The binder, a nanobody, covered a patch of loops on a ChrR-like cupin domain-containing protein from Pseudomonadota, a surface that mixed aromatic, small polar and charged side chains. All structures and binding effects described here were computed, and none was measured.

Target sequence: MLKTSRGPIEMEPFDLDTGWTELPGFPEGLLVKFLADDLDEEAKSGARTRLVKFTPGAFTTHPLVHDYWEEVVLLRGTLRLSTGAPQGADTALTYSCRPPGTSHGPFRSDEGCILLEFQYYLR

Starting nanobody: EVQLVESGGGLVQAGGSLRLSCVASGIIVESASLAWYRQPPGNERDWVATIGKDTKHYADSVKGRFTVSRDNAKNTLYLQMNSLEPEDTATYYCWDPKNDIWGQGTLVTVSS

Modelled complex:
Amino acid sequence: MLKTSRGPIEMEPFDLDTGWTELPGFPEGLLVKFLADDLDEEAKSGARTRLVKFTPGAFTTHPLVHDYWEEVVLLRGTLRLSTGAPQGADTALTYSCRPPGTSHGPFRSDEGCILLEFQYYLR
Amino acid sequence: EVQLVESGGGLVQAGGSLRLSCVASGIIVESASLAWYRQPPGNERDWVATIGKDTKHYADSVKGRFTVSRDNAKNTLYLQMNSLEPEDTATYYCWDPKNDIWGQGTLVTVSS
């Protein structure tokens, strides 16, 4: 369990090169690291801030739907929908906001990318 | 080269059952992540089911009624569809997301 949920964190350095682990339940090449991890899906409470990395050619297989809010910033690289029209970011520094129940994906990143994700329940 | 060929579609009464097949060549179905999508008339393709290495996932609209499976000896992906409803009427496609290859589709029509 991460210990960031109880106290403030101020200007804590992090990097984009190390500390990646596999994102469970996804194909190879989907990696994650947590900046704060206090989301409780059973209790429908809390918030989580994490980074997700697609290695080059990595993909997801189907759309996802969450019962929490999700905001996503594409920090580096490109990301596109795997199905249908070329809808996606062909440059970094894009923003997505998904209210609960919003279907998204599947996604693919031909050159690789890094996402910053904020996931939370509103009271 | 990767090819996916769907079959097993047809006309069926509401409440009935149908099994779709997707025969693959150029990939090994046993180790692949593969998905079923469907395109209702006049609509975009919708996700139906995914089979991964050790996982199966289903759209909410089909949970409990549809089952995805594979037969490794035949290199074939299946979609068992039970308790069919008119809203299940669509062209059904299998998809290999790794190679971005779609099959040609098989039409399922569910009559009331």

Residues were numbered sequentially along each chain, not by an antibody scheme. In the starting model, the binder's framework residues Tyr37 and Trp47 and its CDR2 residues Thr50 and His57 lay against target Thr61, His62, Pro63 and Thr83. From CDR3, Trp95, Pro97 and Lys98 reached target Phe59, Thr61, Ser82, Thr83, Pro106 and Arg108. Each round mutated the parent sequence, meaning the best design so far.

## Round 1: S33G and P97Q

S33G in CDR1 and P97Q in CDR3 were together predicted to fall behind the parent sequence. Gln97 added hydrogen bonds to target Ser82 and the Thr60 backbone, but Gly33 lost serine's faint touch on target Thr61. Binder Thr50 also lost its hydrogen bond to target His62, and binder Trp95 left target Pro106. Neither mutation could be blamed alone.

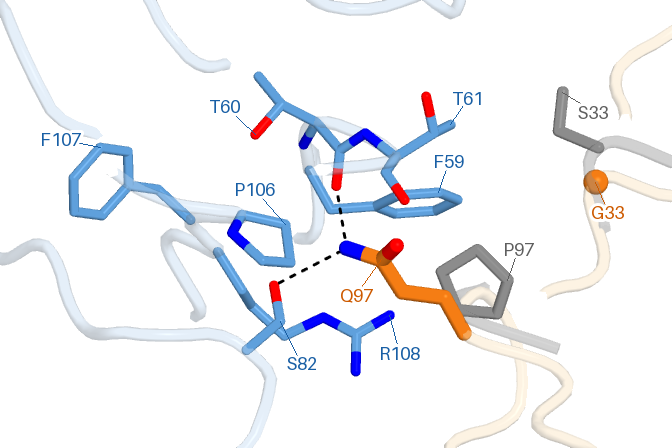
S33G and P97Q near target Phe59, Thr60, Thr61 and Ser82, with old side chains gray, new ones orange and target residues blue. Here and below, any dashes link polar atoms that lie close in one sampled model; the text follows the consensus of the predictions, so the two can differ.

## Round 2: K98V

Within CDR3, K98V sharply decreased predicted affinity. Lys98 had rested on target Phe59 and made a backbone hydrogen bond to target Arg108, whereas the variant could not be placed reliably. Valine, short and branched near the backbone, may have distorted the loop.

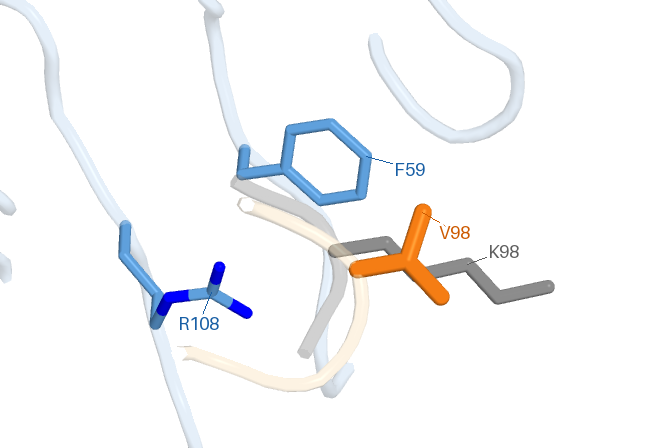
K98V beside target Phe59 and Arg108.

## Round 3: T50H

One would have expected the T50H variant to bind far more weakly than the parent sequence. Thr50 had fitted against target Thr61 and His62, hydrogen bonding to the latter. No dependable binding arrangement emerged with histidine, suggesting too little room for a ring.

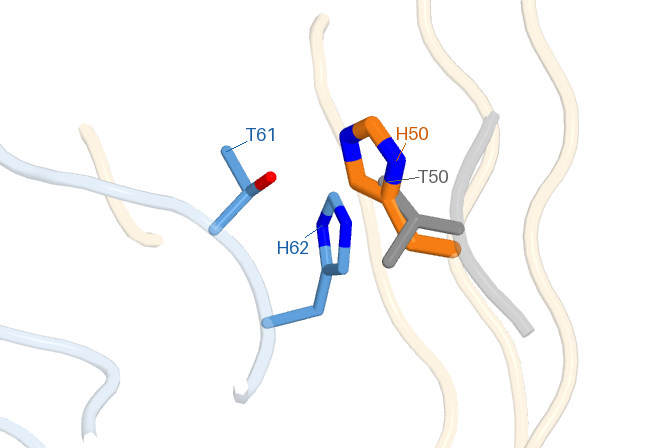
T50H beside target Thr61 and His62.

## Round 4: G52D

Per the model, G52D in CDR2 probably boosted affinity. Glycine had made no lasting contact, but Asp52 reached target Pro27, and binder Ser33 settled against target Phe59. The gain seemed to come from added packing, since no salt bridge appeared. This variant became the parent sequence.

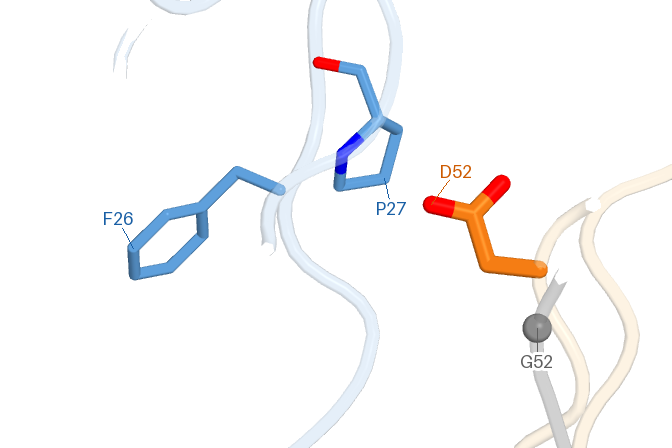
G52D beside target Phe26 and Pro27.

## Round 5: P97K and K98Y

With P97K and K98Y, the binder was predicted to bind much less avidly. Both original residues had lain on target Phe59 and bonded to target Arg108 through the backbone. The variant had no trustworthy placement, so the contacts could not separate the two effects.

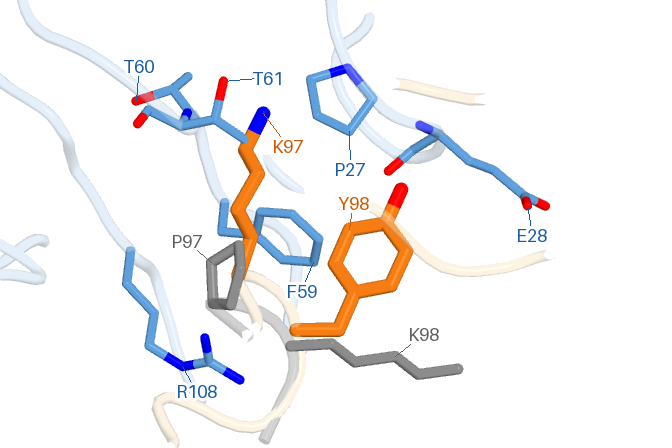
P97K and K98Y, laid onto the earlier design's pose, near target Phe59, Thr61 and Arg108.

## Round 6: D52E

D52E came out behind the parent sequence in the prediction. Glutamate still touched target Pro27, but binder Tyr37 and Thr50 lost hydrogen bonds to the target's Thr61 backbone and His62, respectively, and binder Trp95 left Thr61. The extra methylene may have shifted the binder in this pose.

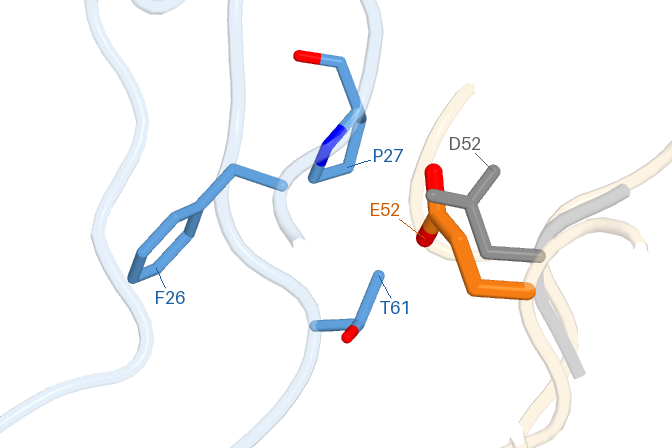
D52E near target Phe26, Pro27 and Thr61.

## Round 7: S33G and T50D

Together, S33G and T50D decreased computed affinity. Gly33 gave up target Phe59, while Asp50 kept the hydrogen bond to target His62 but lacked threonine's packing. Binder Asp52 and Trp95 also slipped off target Pro27 and Thr83. A new salt bridge from binder Asp100 to target Arg80 apparently did not compensate.

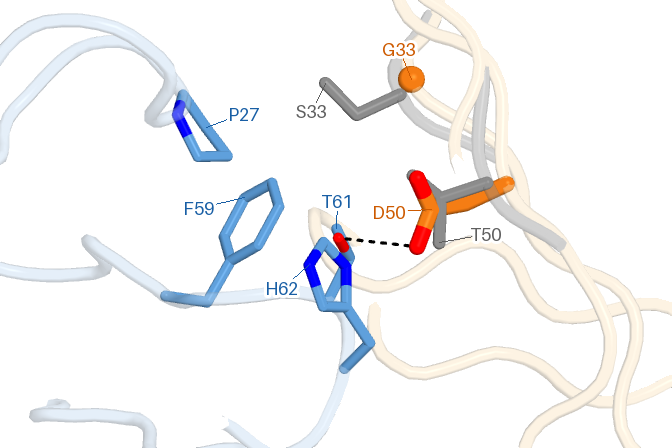
S33G and T50D near target Phe59, Thr61 and His62.

## Round 8: D52Y and K56T

The variant carrying D52Y and K56T was expected to bind more weakly. Tyr52 met target Pro27 as aspartate had, and neither residue at binder position 56 engaged the target. The Tyr37 and Thr50 hydrogen bonds lost in round 6 disappeared again, which could have accounted for the decline.

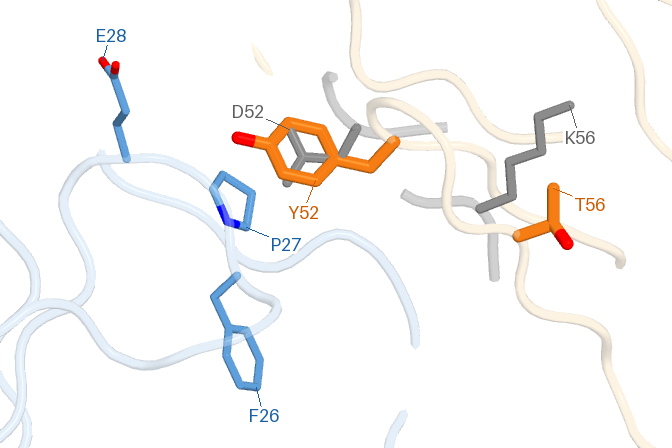
D52Y and K56T near target Phe26, Pro27 and Glu28.

## Round 9: P97K

According to the model, P97K alone greatly lowered affinity. Proline's contacts with target Phe59 and Arg108 gave way to no credible complex, so this mutation could have sufficed to explain round 5. A positive charge was plausibly unwelcome on a partly nonpolar patch beside target Arg108.

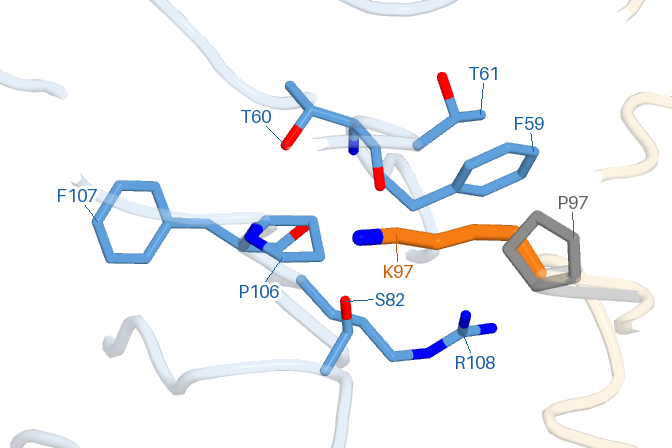
P97K, laid onto the earlier design's pose, near target Phe59, Thr61, Pro106 and Arg108.

## Round 10: P97I

With P97I, the modelled binder held the target more avidly. Ile97 kept proline's contacts and also covered target Thr61, suggesting that a larger nonpolar side chain filled the site better. Binder Thr50 moved its hydrogen bond from target His62 to the Thr61 backbone, replacing binder Tyr37 there, and binder His57 bonded to His62. Although binder Asp52 left target Pro27, this became the parent sequence.

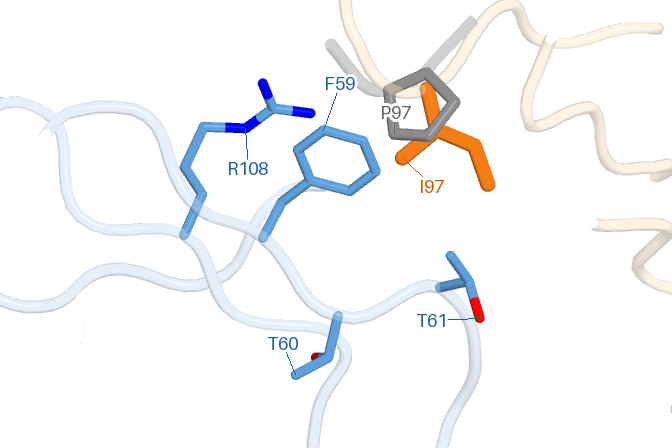
P97I beside target Phe59, Thr61 and Arg108.

## Round 11: W95Y and I97F

W95Y with I97F was predicted to come out ahead of the parent sequence. The smaller Tyr95 kept target Ser82 but released Thr83 and Pro106, while Phe97 extended onto Pro106, as though the rings had redistributed the space. Binder Tyr37 bonded to target Ser82, binder Arg45 met target Thr83, and binder Asp100 formed a salt bridge with target Arg80, although binder His57 lost its hydrogen bond. Both mutations were carried forward.

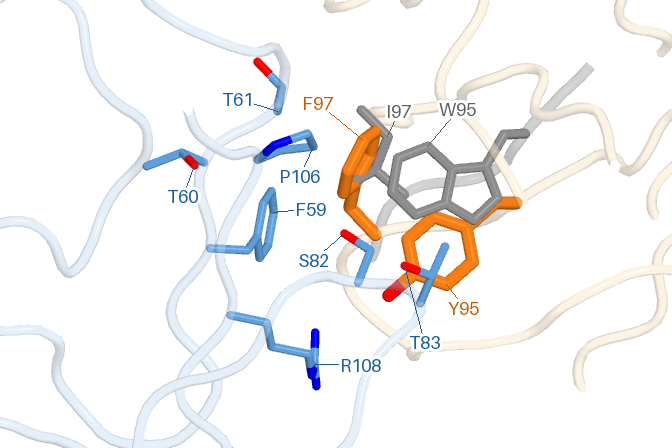
W95Y and I97F near target Phe59, Thr61, Ser82, Thr83 and Pro106.

## Round 12: F97H

F97H left predicted affinity essentially unaltered. Histidine retained target Phe59, Thr61 and the backbone bond to Arg108, but missed Pro106, and binder Tyr37 lost its bond to target Ser82. A smaller, more polar ring seemed adequate, though Phe97 was retained.

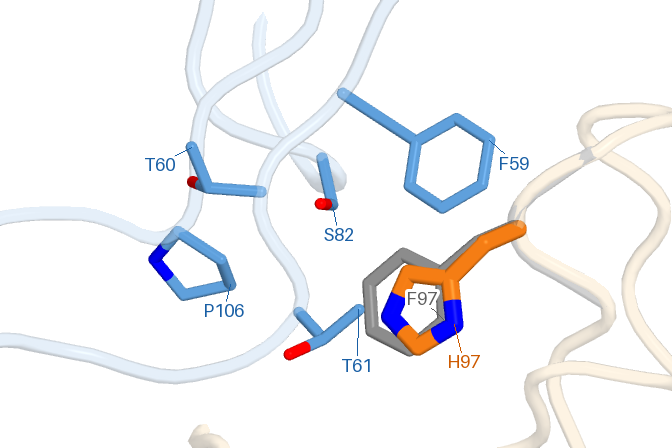
F97H beside target Phe59, Thr61 and Pro106.

## Round 13: Y95W

One would have expected the Y95W reversion to bind far more weakly. Tryptophan regained target Thr83, and binder Asp52 met target Thr61, but binder Tyr37, Arg45 and Asp100 lost contacts with target Ser82, Thr83 and Arg108, respectively. The larger ring probably crowded its neighbors. This isolated the value of Tyr95, at least alongside Phe97.

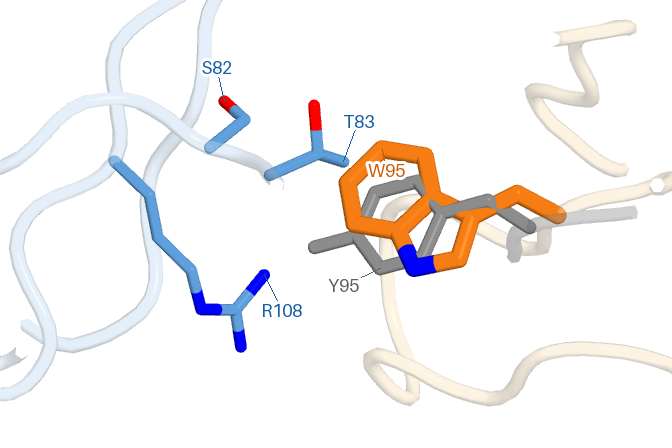
Y95W beside target Ser82, Thr83 and Arg108.

## Round 14: S33I

Per the model, S33I made little difference to affinity. Isoleucine added target Thr61 to serine's contact with Phe59, and binder Tyr95 bonded to target Arg108, but binder Tyr37 lost its bond to target Ser82. The changes may have cancelled, and Ser33 stayed.

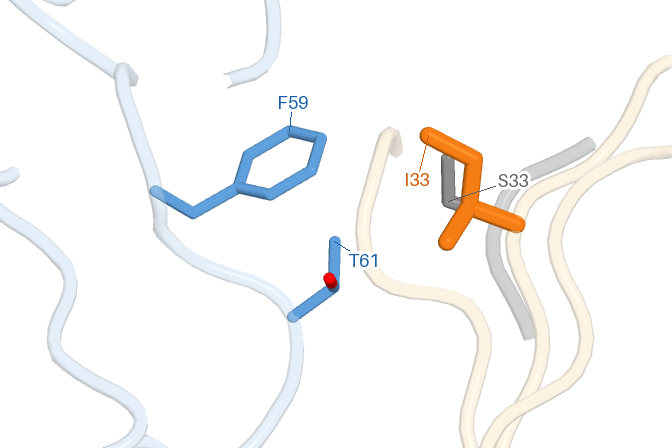
S33I beside target Phe59 and Thr61.

## Round 15: K98E

With K98E, the binder was predicted to bind much as before, and the mutation was not kept. Glutamate leaned on target Phe59 just as lysine had. Given the loss with valine in an earlier parent sequence, a long, flexible side chain appeared to matter more than its charge.

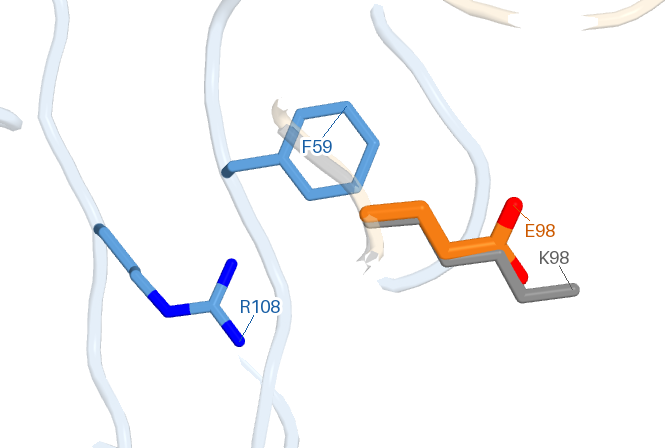
K98E beside target Phe59 and Arg108.

## Round 16: S33T

S33T came out level with the parent sequence in the calculation and was set aside. Threonine touched target Thr61 as well as Phe59, while binder Lys98 lost Phe59. As with isoleucine, extra bulk here brought no net benefit.

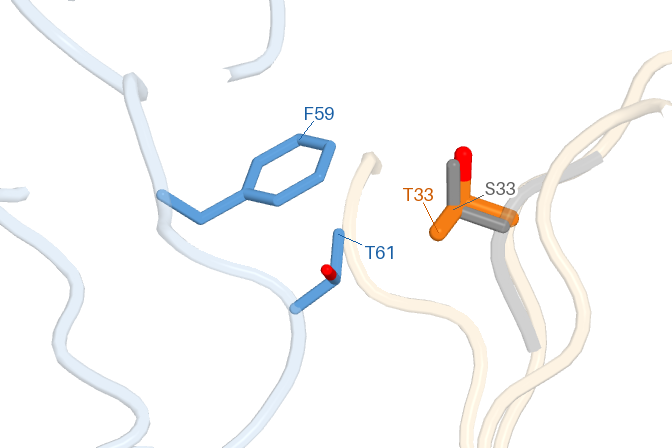
S33T beside target Phe59 and Thr61.

## Round 17: D52A

D52A did not appreciably alter computed affinity. By now Asp52 only grazed target Thr61, and alanine made no persistent contact. The carboxylate appeared dispensable in this setting, though the parent sequence kept it.

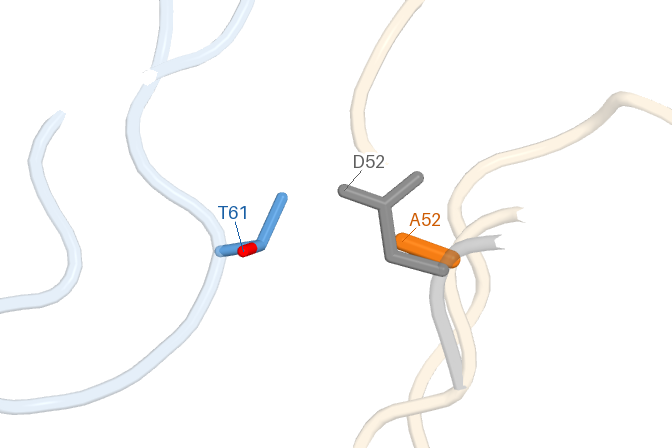
D52A near target Thr61.

## Round 18: D52W

The D52W variant was expected to bind about as tightly as the parent sequence, which again stood. Tryptophan exchanged the glancing contact with target Thr61 for packing on target Phe26 and Pro27. The contacts did not explain why this brought no gain.

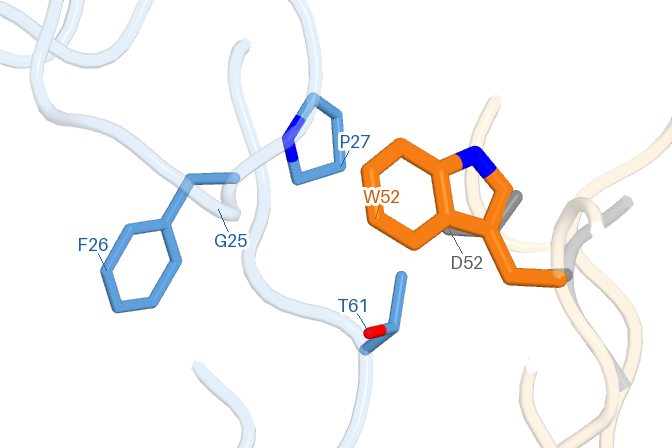
D52W near target Phe26, Pro27 and Thr61.

## Round 19: F97V

In the model, F97V greatly lowered affinity. Valine kept target Phe59, Thr61 and the backbone bond to Arg108 but lost Pro106. Binder Ser33 left target Phe59 and binder Tyr37 lost its bond to target Ser82, despite a new salt bridge from binder Asp100 to target Arg108. Since histidine had also missed Pro106 without penalty, valine's small size and lack of a flat ring were the likelier causes.

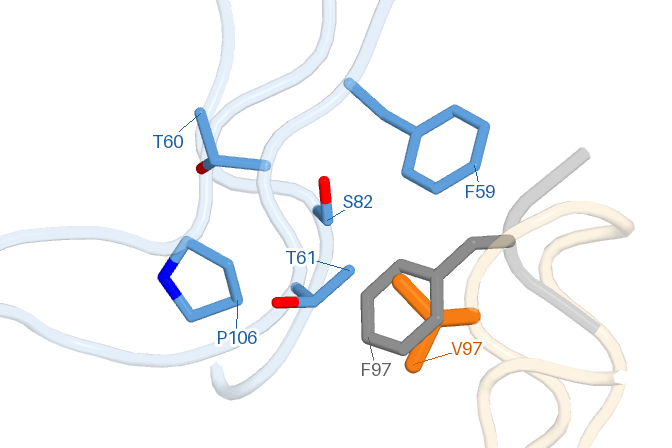
F97V beside target Phe59, Thr61 and Pro106.

## The final design

The best design was that of round 11, which differed from the start by G52D, W95Y and P97F. It was predicted to bind far better than the starting nanobody, with a confidently modelled interface.

Final sequence: EVQLVESGGGLVQAGGSLRLSCVASGIIVESASLAWYRQPPGNERDWVATIDKDTKHYADSVKGRFTVSRDNAKNTLYLQMNSLEPEDTATYYCYDFKNDIWGQGTLVTVSS

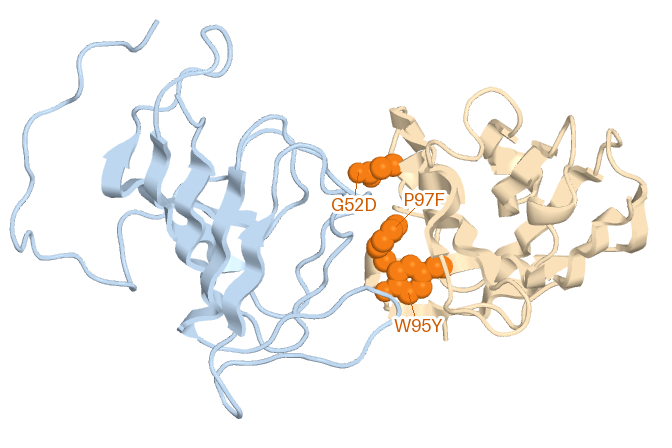
The final complex, with the target pale blue, the binder pale orange and side chains that differ from the start as orange spheres.

## What the target wanted

The predictions favored a ring at binder position 97, phenylalanine or histidine, lying on target Phe59 and Thr61 with a backbone hydrogen bond to Arg108. Beside Phe97, they favored tyrosine at binder position 95, which seemed to leave room for binder Tyr37 and Arg45 to reach target Ser82 and Thr83. Binder Thr50 suited the tight space by target Thr61, and position 98 accepted a long side chain of either charge against target Phe59. Binder Trp47 and His57 on target His62, and the salt bridge from binder Asp100 to target Arg80, supported the interface but were never varied.

Binder position 33 tolerated serine, threonine or isoleucine, while glycine appeared only in losing pairs. Position 52 preferred aspartate to glycine or glutamate early on, but later accepted alanine and tryptophan. The predictions argued most strongly against lysine or valine at binder position 97, valine at 98, histidine at 50, and tryptophan at 95 beside Phe97.